# Side-chain replacements in a nanobody against BtrW

The starting design was a 117-residue nanobody (VHH) that could not be placed reliably on its target, the serine/threonine-protein kinase BtrW from Eggerthella.

Target sequence: MQTCTMRIEAALGNEPAVQRFLTEALGTTECPPKARKELRLAVEELFVNVARYAYDPGSGDVEVSVSLASDGCGARVVLRDGGVPFDPFGHADPEAPRSVEETPIGGLGIMMVKRLMDAHSYRYVDGCNEVTIAKRW

Starting design: QLQLVESGGGLVQAGGSLRLSCTASGSYFEVGWFRQGPGKEREFVAVILGYTSRKYYVDSVKGRFTISRDNAKNTLYLQMNSLKSEDTAVYYCAAEGIGEGIYIIYWGKGTRVTVSS

A model of the two together, with the target as the first chain:
């Protein structure tokens, strides 16, 4: 498994640099245009969320890692930040039904990420948020 | 509180078209359309991302549906063409608000679309 890693300030203006990093990492594979676009959309949403929320107020870094499957037909992306603990994939309250207006279901872009990706997960480890997405093709 | 009001639903024959509208009472970061078919969970249809304004569609509607917005009227649209019976659902406008609480989603009350064969 081949892994490339970038560490960059979690600021909205750095989103293009993260996208260039992702495109370069995927360019060593036969990633189809559709999967590439979907990964780019998912990474945009996840990075923007870190930039807007992880260190507010304040600033900090995000570490972006791209791991390529050995068969060349998949990628895993991990975003790691040292901000406040926050699971972007959220969970609905399991106790009682809520009205549609009041049900917490995560952000709209996160719902898109869950739809686009083959896998997603979150953990808080060693003082950092680790958000993982994966796509196969 | 962000208020969302949908309109434009109705009964339409397969192959037909409808345009849904959603007027927002305030500012939002991301906007989209969701739907809930009979006996099914609410599902994603289309979204406009907050930072880049890029659009994404679930595969089942891609090429048939177009999401757009008119910032002057603070109105979101869903143009639905080549409608199929599988598109029968209550369609909800949704917006991620600006302000308190990450991922606070505001939902409209929905507008029903029925596609008859």

All structures and effects described here were predicted by computation, and none was tested experimentally. Numbering is sequential along each chain, without antibody conventions. Each variant was compared with the parent sequence, meaning the best design up to that point.

## Variant 1: Y51K

Binder Tyr51, in the second binding loop (CDR2), had no assignable contacts when lysine replaced it. Predicted binding was weaker. Neither complex was defined well enough to show why.

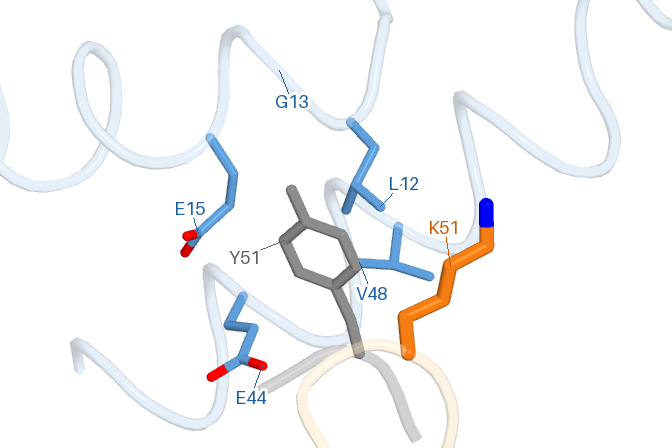
Y51K is shown with the old side chain in gray, the new one in orange and target residues, including Leu12, Glu15 and Glu44, in blue. Dashes in these pictures mark polar contacts in a single prediction; the text counts only contacts that most of the models share.

## Variant 2: Y103I

In the binder's CDR3, Tyr103, whose partners were also unknown, became a branched, aliphatic isoleucine. Predicted affinity fell, and the docking remained uncertain.

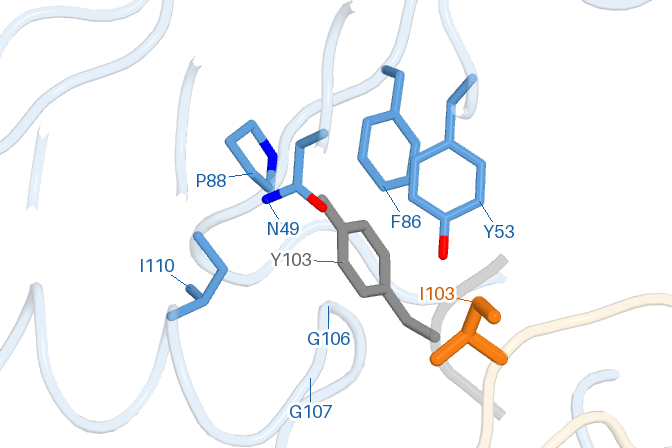
Y103I is shown with target residues including Tyr53, Phe86 and Pro88.

## Variant 3: I105L

The binder's Ile105, another unplaced CDR3 residue, was exchanged for its isomer leucine. This variant came out behind in the prediction, again without an interpretable interface.

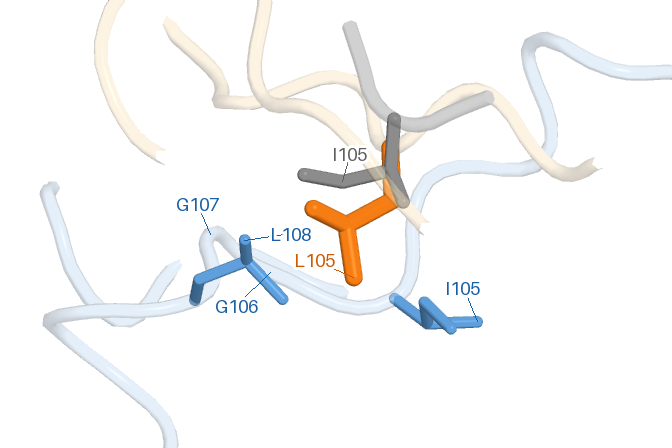
Binder replacement I105L appears with the target segment from Ile105 to Leu108.

## Variant 4: L49F

Phenylalanine put an aromatic ring in place of binder Leu49, a CDR2 residue with no established contacts. The replacement was predicted to be damaging, for reasons the unsettled structure could not reveal.

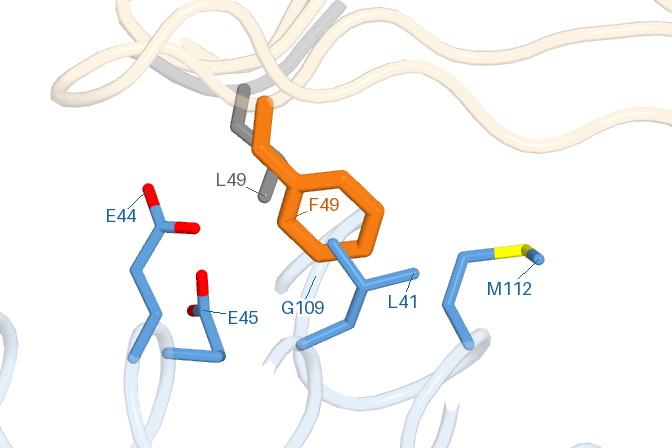
L49F is drawn with target residues including Leu41, Glu44 and Met112.

## Variant 5: F29N

Binder Phe29 in CDR1, likewise without known partners, became a smaller, polar asparagine. Predicted binding was stronger, and F29N entered the parent sequence. The nanobody now adopted a credible orientation, with Asn29 just grazing target Arg52. So faint a contact suggests that removing the ring may have mattered more than adding the amide.

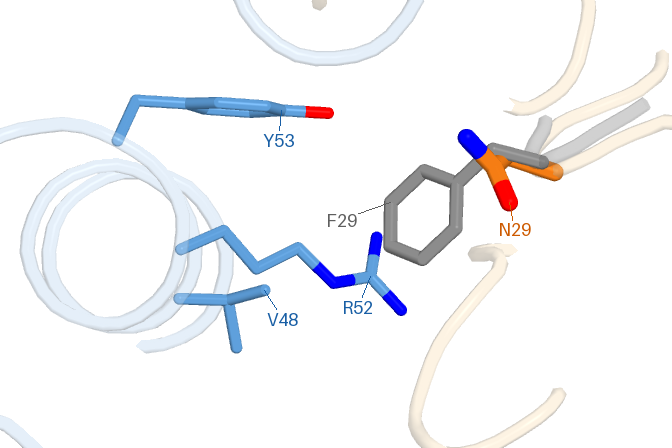
F29N is shown with target Val48, Arg52 and Tyr53.

## Variant 6: R54S and I102L

Binder Arg54 in CDR2 formed salt bridges with target Glu15 and Glu44, lay against Leu41 and approached the similarly charged Arg40. Binder Ile102 in CDR3 rested on target Asn49 and Tyr53. Replacing them with serine and leucine, respectively, left predicted affinity about the same, and neither was kept. Ser54 only brushed target Leu41 and Glu44, while Leu102 had no lasting partner. The contacts do not explain why these losses were tolerated.

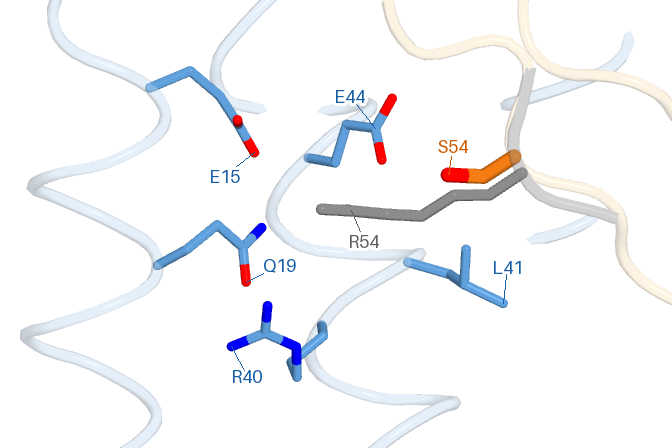
R54S is drawn with target residues including Glu15, Arg40 and Glu44.

## Variant 7: E30N

Binder Glu30 in CDR1 touched target Leu108 and hydrogen-bonded to the Gly109 backbone, but lay near another negative charge, target Glu45. With asparagine in its place, predicted affinity rose, and E30N was retained. Asn30 gave up the Gly109 bond, stayed against Leu108 and hydrogen-bonded to Glu45. Binder Glu96 also engaged target Gly107 and Leu108, although some CDR2 contacts lapsed. Turning charge repulsion into a hydrogen bond was the likely benefit.

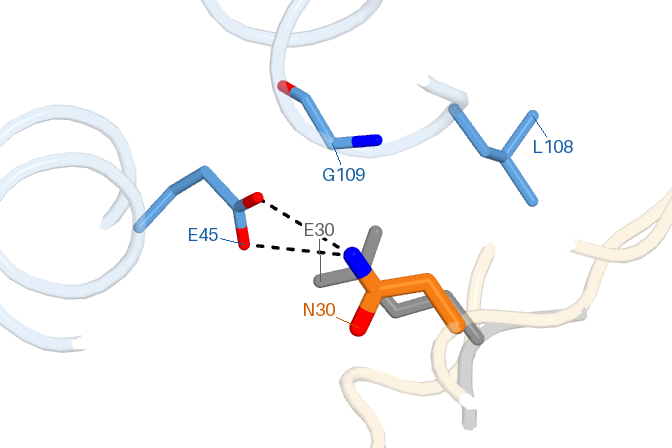
E30N appears with target Glu45, Leu108 and Gly109.

## Variant 8: L49Y and R54F

Binder Leu49, which lay against target Glu44 and Met112, became tyrosine, while Arg54, paired with target Glu15 and Glu44, became phenylalanine. The variant was predicted to bind worse. Tyr49 met target Leu41 and Glu44 but not Met112, and Phe54 touched only Leu41. Extra bulk or the missing salt bridges could have been responsible, and the two effects could not be separated.

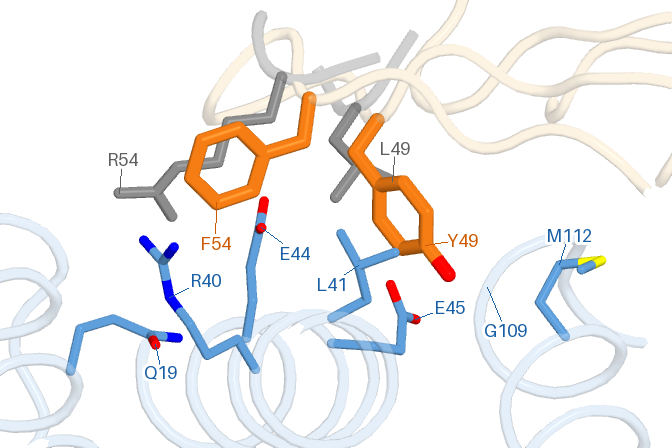
L49Y and R54F are shown with target residues including Leu41, Glu44 and Met112.

## Variant 9: I102M

In the current parent sequence, binder Ile102 contacted target Asn49, Tyr53 and Phe86 and shared a main-chain hydrogen bond with Gly107. Flexible methionine was predicted to be tolerated, but brought no gain and was not adopted. It kept only the Asn49 and Phe86 contacts, suggesting that the exact fit here mattered little.

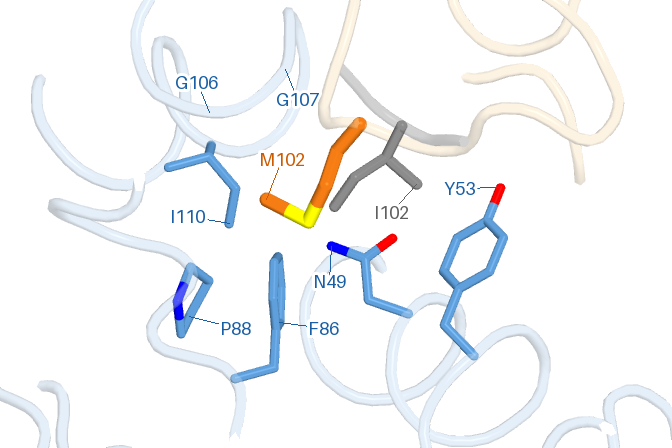
I102M is drawn with target residues including Asn49, Tyr53 and Phe86.

## Variant 10: T52S

Binder Thr52 in CDR2 pressed against target Glu44 and hydrogen-bonded to it. Serine, which keeps the hydroxyl but lacks the methyl group, came out ahead in the prediction and was carried forward. Ser52 bonded to Glu44 through both side chain and backbone, and neighboring Tyr51 regained contact with target Glu15. The smaller residue probably let the loop settle better against the carboxylate.

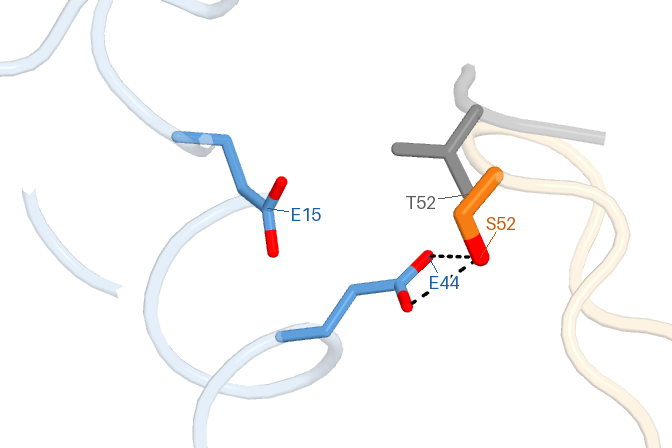
T52S is shown with target Glu15 and Glu44.

## Variant 11: R54S

Serine replaced binder Arg54, this time alone. The arginine had bridged target Glu15 and Glu44 and touched Gln19 and Leu41, close to Arg40. Predicted binding was essentially unchanged, so arginine stayed. Ser54 scarcely reached the target, but binder Tyr51 gained contact with target Glu44, and binder Tyr103 with target Gly107. These gains, with relief of the Arg40 repulsion, may have offset the lost salt bridges.

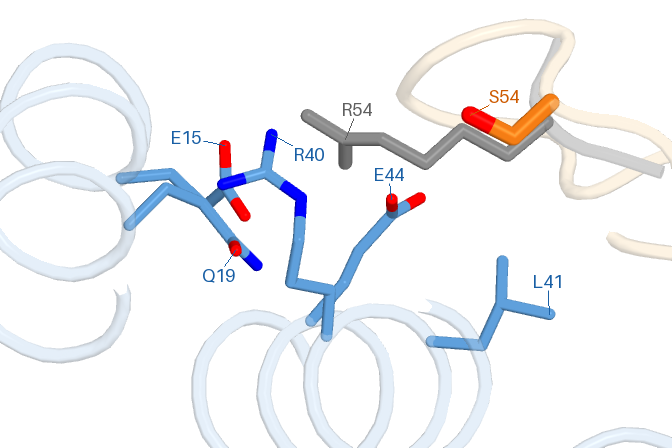
R54S appears with target Glu15, Gln19, Arg40, Leu41 and Glu44.

## Variant 12: L49P

Binder Leu49, nestled among target Leu41, Glu44 and Met112, was changed to proline. Predicted affinity fell sharply. Pro49 still touched Leu41 and Glu44 but, like tyrosine earlier, missed Met112. Proline also restricts the backbone and lacks an amide hydrogen, so it may have strained the start of CDR2.

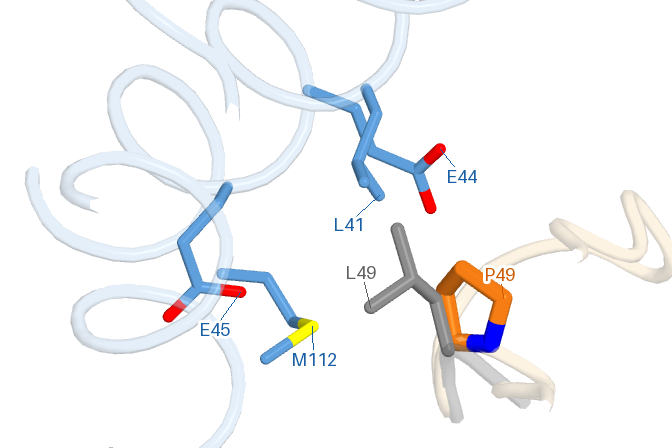
L49P is drawn with target Leu41, Glu44, Glu45 and Met112.

## Variant 13: I102V

Binder Ile102, by now only skimming target Tyr53, was shortened to valine. The two designs finished about level in the prediction, and isoleucine remained. Val102 rested on Tyr53 and binder Tyr103 reached target Ile110, apparently to little effect.

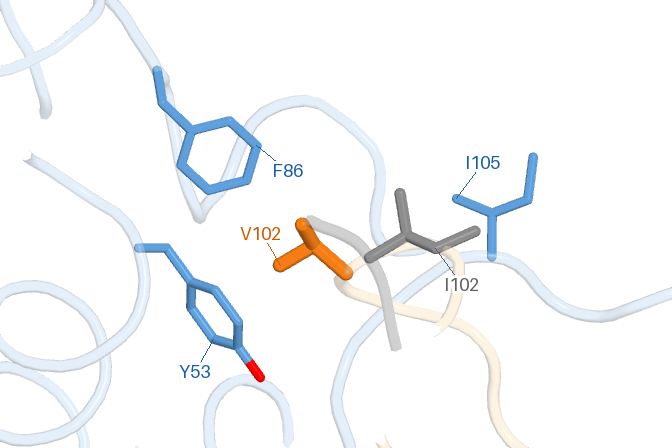
I102V is shown with target Tyr53, Phe86 and Ile105.

## Variant 14: Y51F

Binder Tyr51 lay against target Leu12, Glu15 and Val48 and hydrogen-bonded to the Leu12 backbone. Removing its hydroxyl with phenylalanine made no appreciable difference to predicted affinity, and the parent sequence stood. Phe51 lost the bond, preserved the packing and added target Glu44. The ring therefore seemed more important than the hydroxyl, consistent with the earlier setback with lysine.

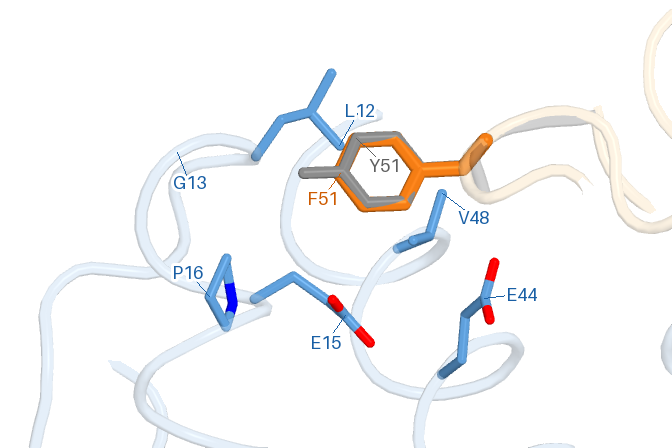
Y51F appears with target residues including Leu12, Glu15 and Val48.

## Variant 15: G50S and E96D

Binder Gly50 in CDR2, which had no persistent partner, became serine, and Glu96 in CDR3 became aspartate. Glu96 had touched target Gly107 and Leu108 and bonded to the backbone of Leu108 and Gly109, while lying near the like-charged Glu45. The pair was predicted to be advantageous, and both joined the parent sequence.

Ser50 hydrogen-bonded to target Arg52. The shorter Asp96 held on to Gly107 and Leu108, lost the Gly109 bond and no longer lay close to Glu45. Binder Asn29 and Tyr56 gained hydrogen bonds to target Tyr53 and Arg115, respectively, and binder Phe44 met target Met112. New bonds and reduced repulsion were both plausible causes, so neither replacement could take sole credit.

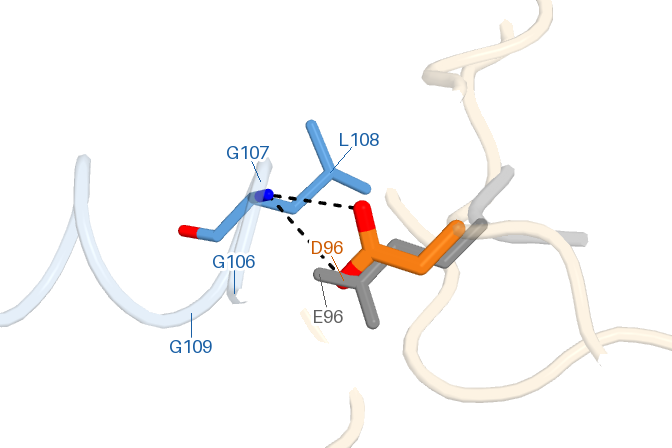
E96D is drawn with target Gly106, Gly107, Leu108 and Gly109.

## Variant 16: V31M

Binder Val31, at the end of CDR1 and in marginal contact with target Leu108, became methionine. The variant was predicted to bind worse. Met31 engaged Leu108 no better, and despite new contacts elsewhere, binder Phe44 parted from target Met112 and binder Tyr56 from target Arg115. The longer side chain may have shifted how the framework sat.

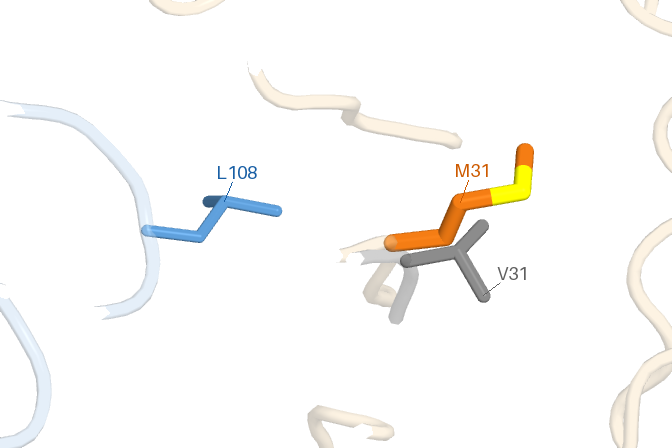
V31M is shown with target Leu108.

## Variant 17: N30Y

Tyrosine replaced binder Asn30, which had bonded to target Glu45 and touched Leu108. Predicted binding was much weaker. Tyr30 kept both interactions and added packing against target Glu45 and Gly109, but binder Ser50 and Tyr56 lost their bonds to target Arg52 and Arg115, and binder Tyr51 left target Val48. The bulky ring probably gained local contact at the expense of the surrounding interface.

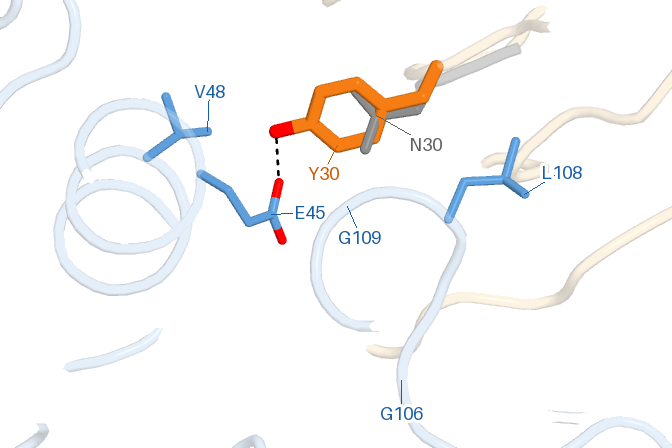
N30Y appears with target residues including Glu45, Leu108 and Gly109.

## Variant 18: R54S

Binder Arg54, still bridging target Glu15 and Glu44 and touching Gln19 and Leu41, was changed to serine in the parent sequence that now carried Ser50 and Asp96. Predicted affinity fell. Ser54 again made only glancing contact, but now binder Leu49 also lost target Leu41 and Glu44, and binder Phe44 lost target Met112. The cost of removing arginine apparently depended on whether nearby packing survived without it.

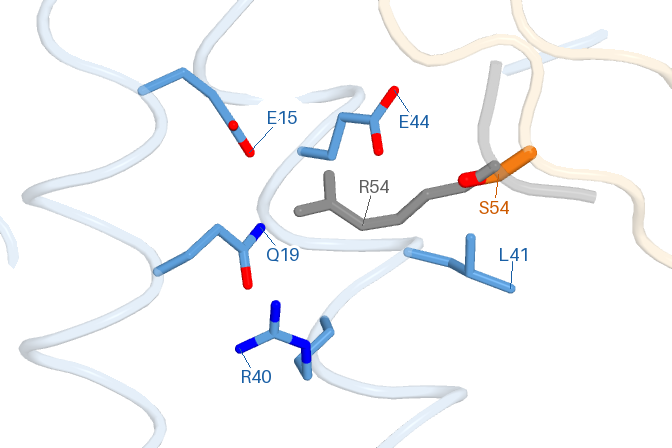
R54S is shown with target residues including Glu15, Leu41 and Glu44.

## The final design: F29N, E30N, G50S, T52S and E96D

Variant 15 was the best overall. It was predicted to bind far better than the starting design, with a confidently modelled interface.

Final sequence: QLQLVESGGGLVQAGGSLRLSCTASGSYNNVGWFRQGPGKEREFVAVILSYSSRKYYVDSVKGRFTISRDNAKNTLYLQMNSLKSEDTAVYYCAADGIGEGIYIIYWGKGTRVTVSS

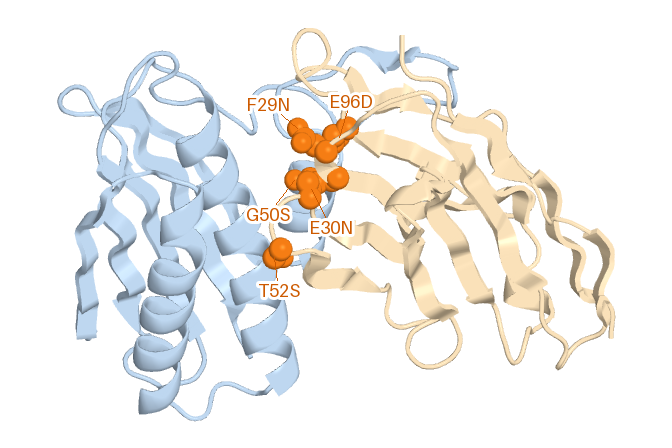
The final complex is shown with the target in pale blue, the binder in pale orange and side chains that differ from the start as orange spheres.

## What BtrW wants from a binder

Facing the target helix that carries Glu44, Glu45, Arg52 and Tyr53, the predictions favored small, neutral hydrogen-bonding residues: asparagine at binder positions 29 and 30 and serine at 52. Ser50 and Asp96 were favored as a pair. Arg54, bridging target Glu15 and Glu44, was dispensable in earlier backgrounds but preferred in the final one.

Nonpolar packing carried much of the remaining interface. The predictions favored leucine at binder position 49, against target Leu41 and Met112, and an aromatic ring at 51, against target Leu12 and Val48. Binder framework residues Phe34, Phe44 and Tyr56, which were never varied, together covered target Leu108, Met111, Met112 and Arg115. Binder Tyr103 and Ile105 made main-chain hydrogen bonds with target Thr103 and Glu101, whereas binder position 102 accepted several aliphatic side chains.

The predictions argued against a negative charge close to target Glu45, bulky residues at binder positions 30 and 31, and an aromatic ring or, above all, proline at 49.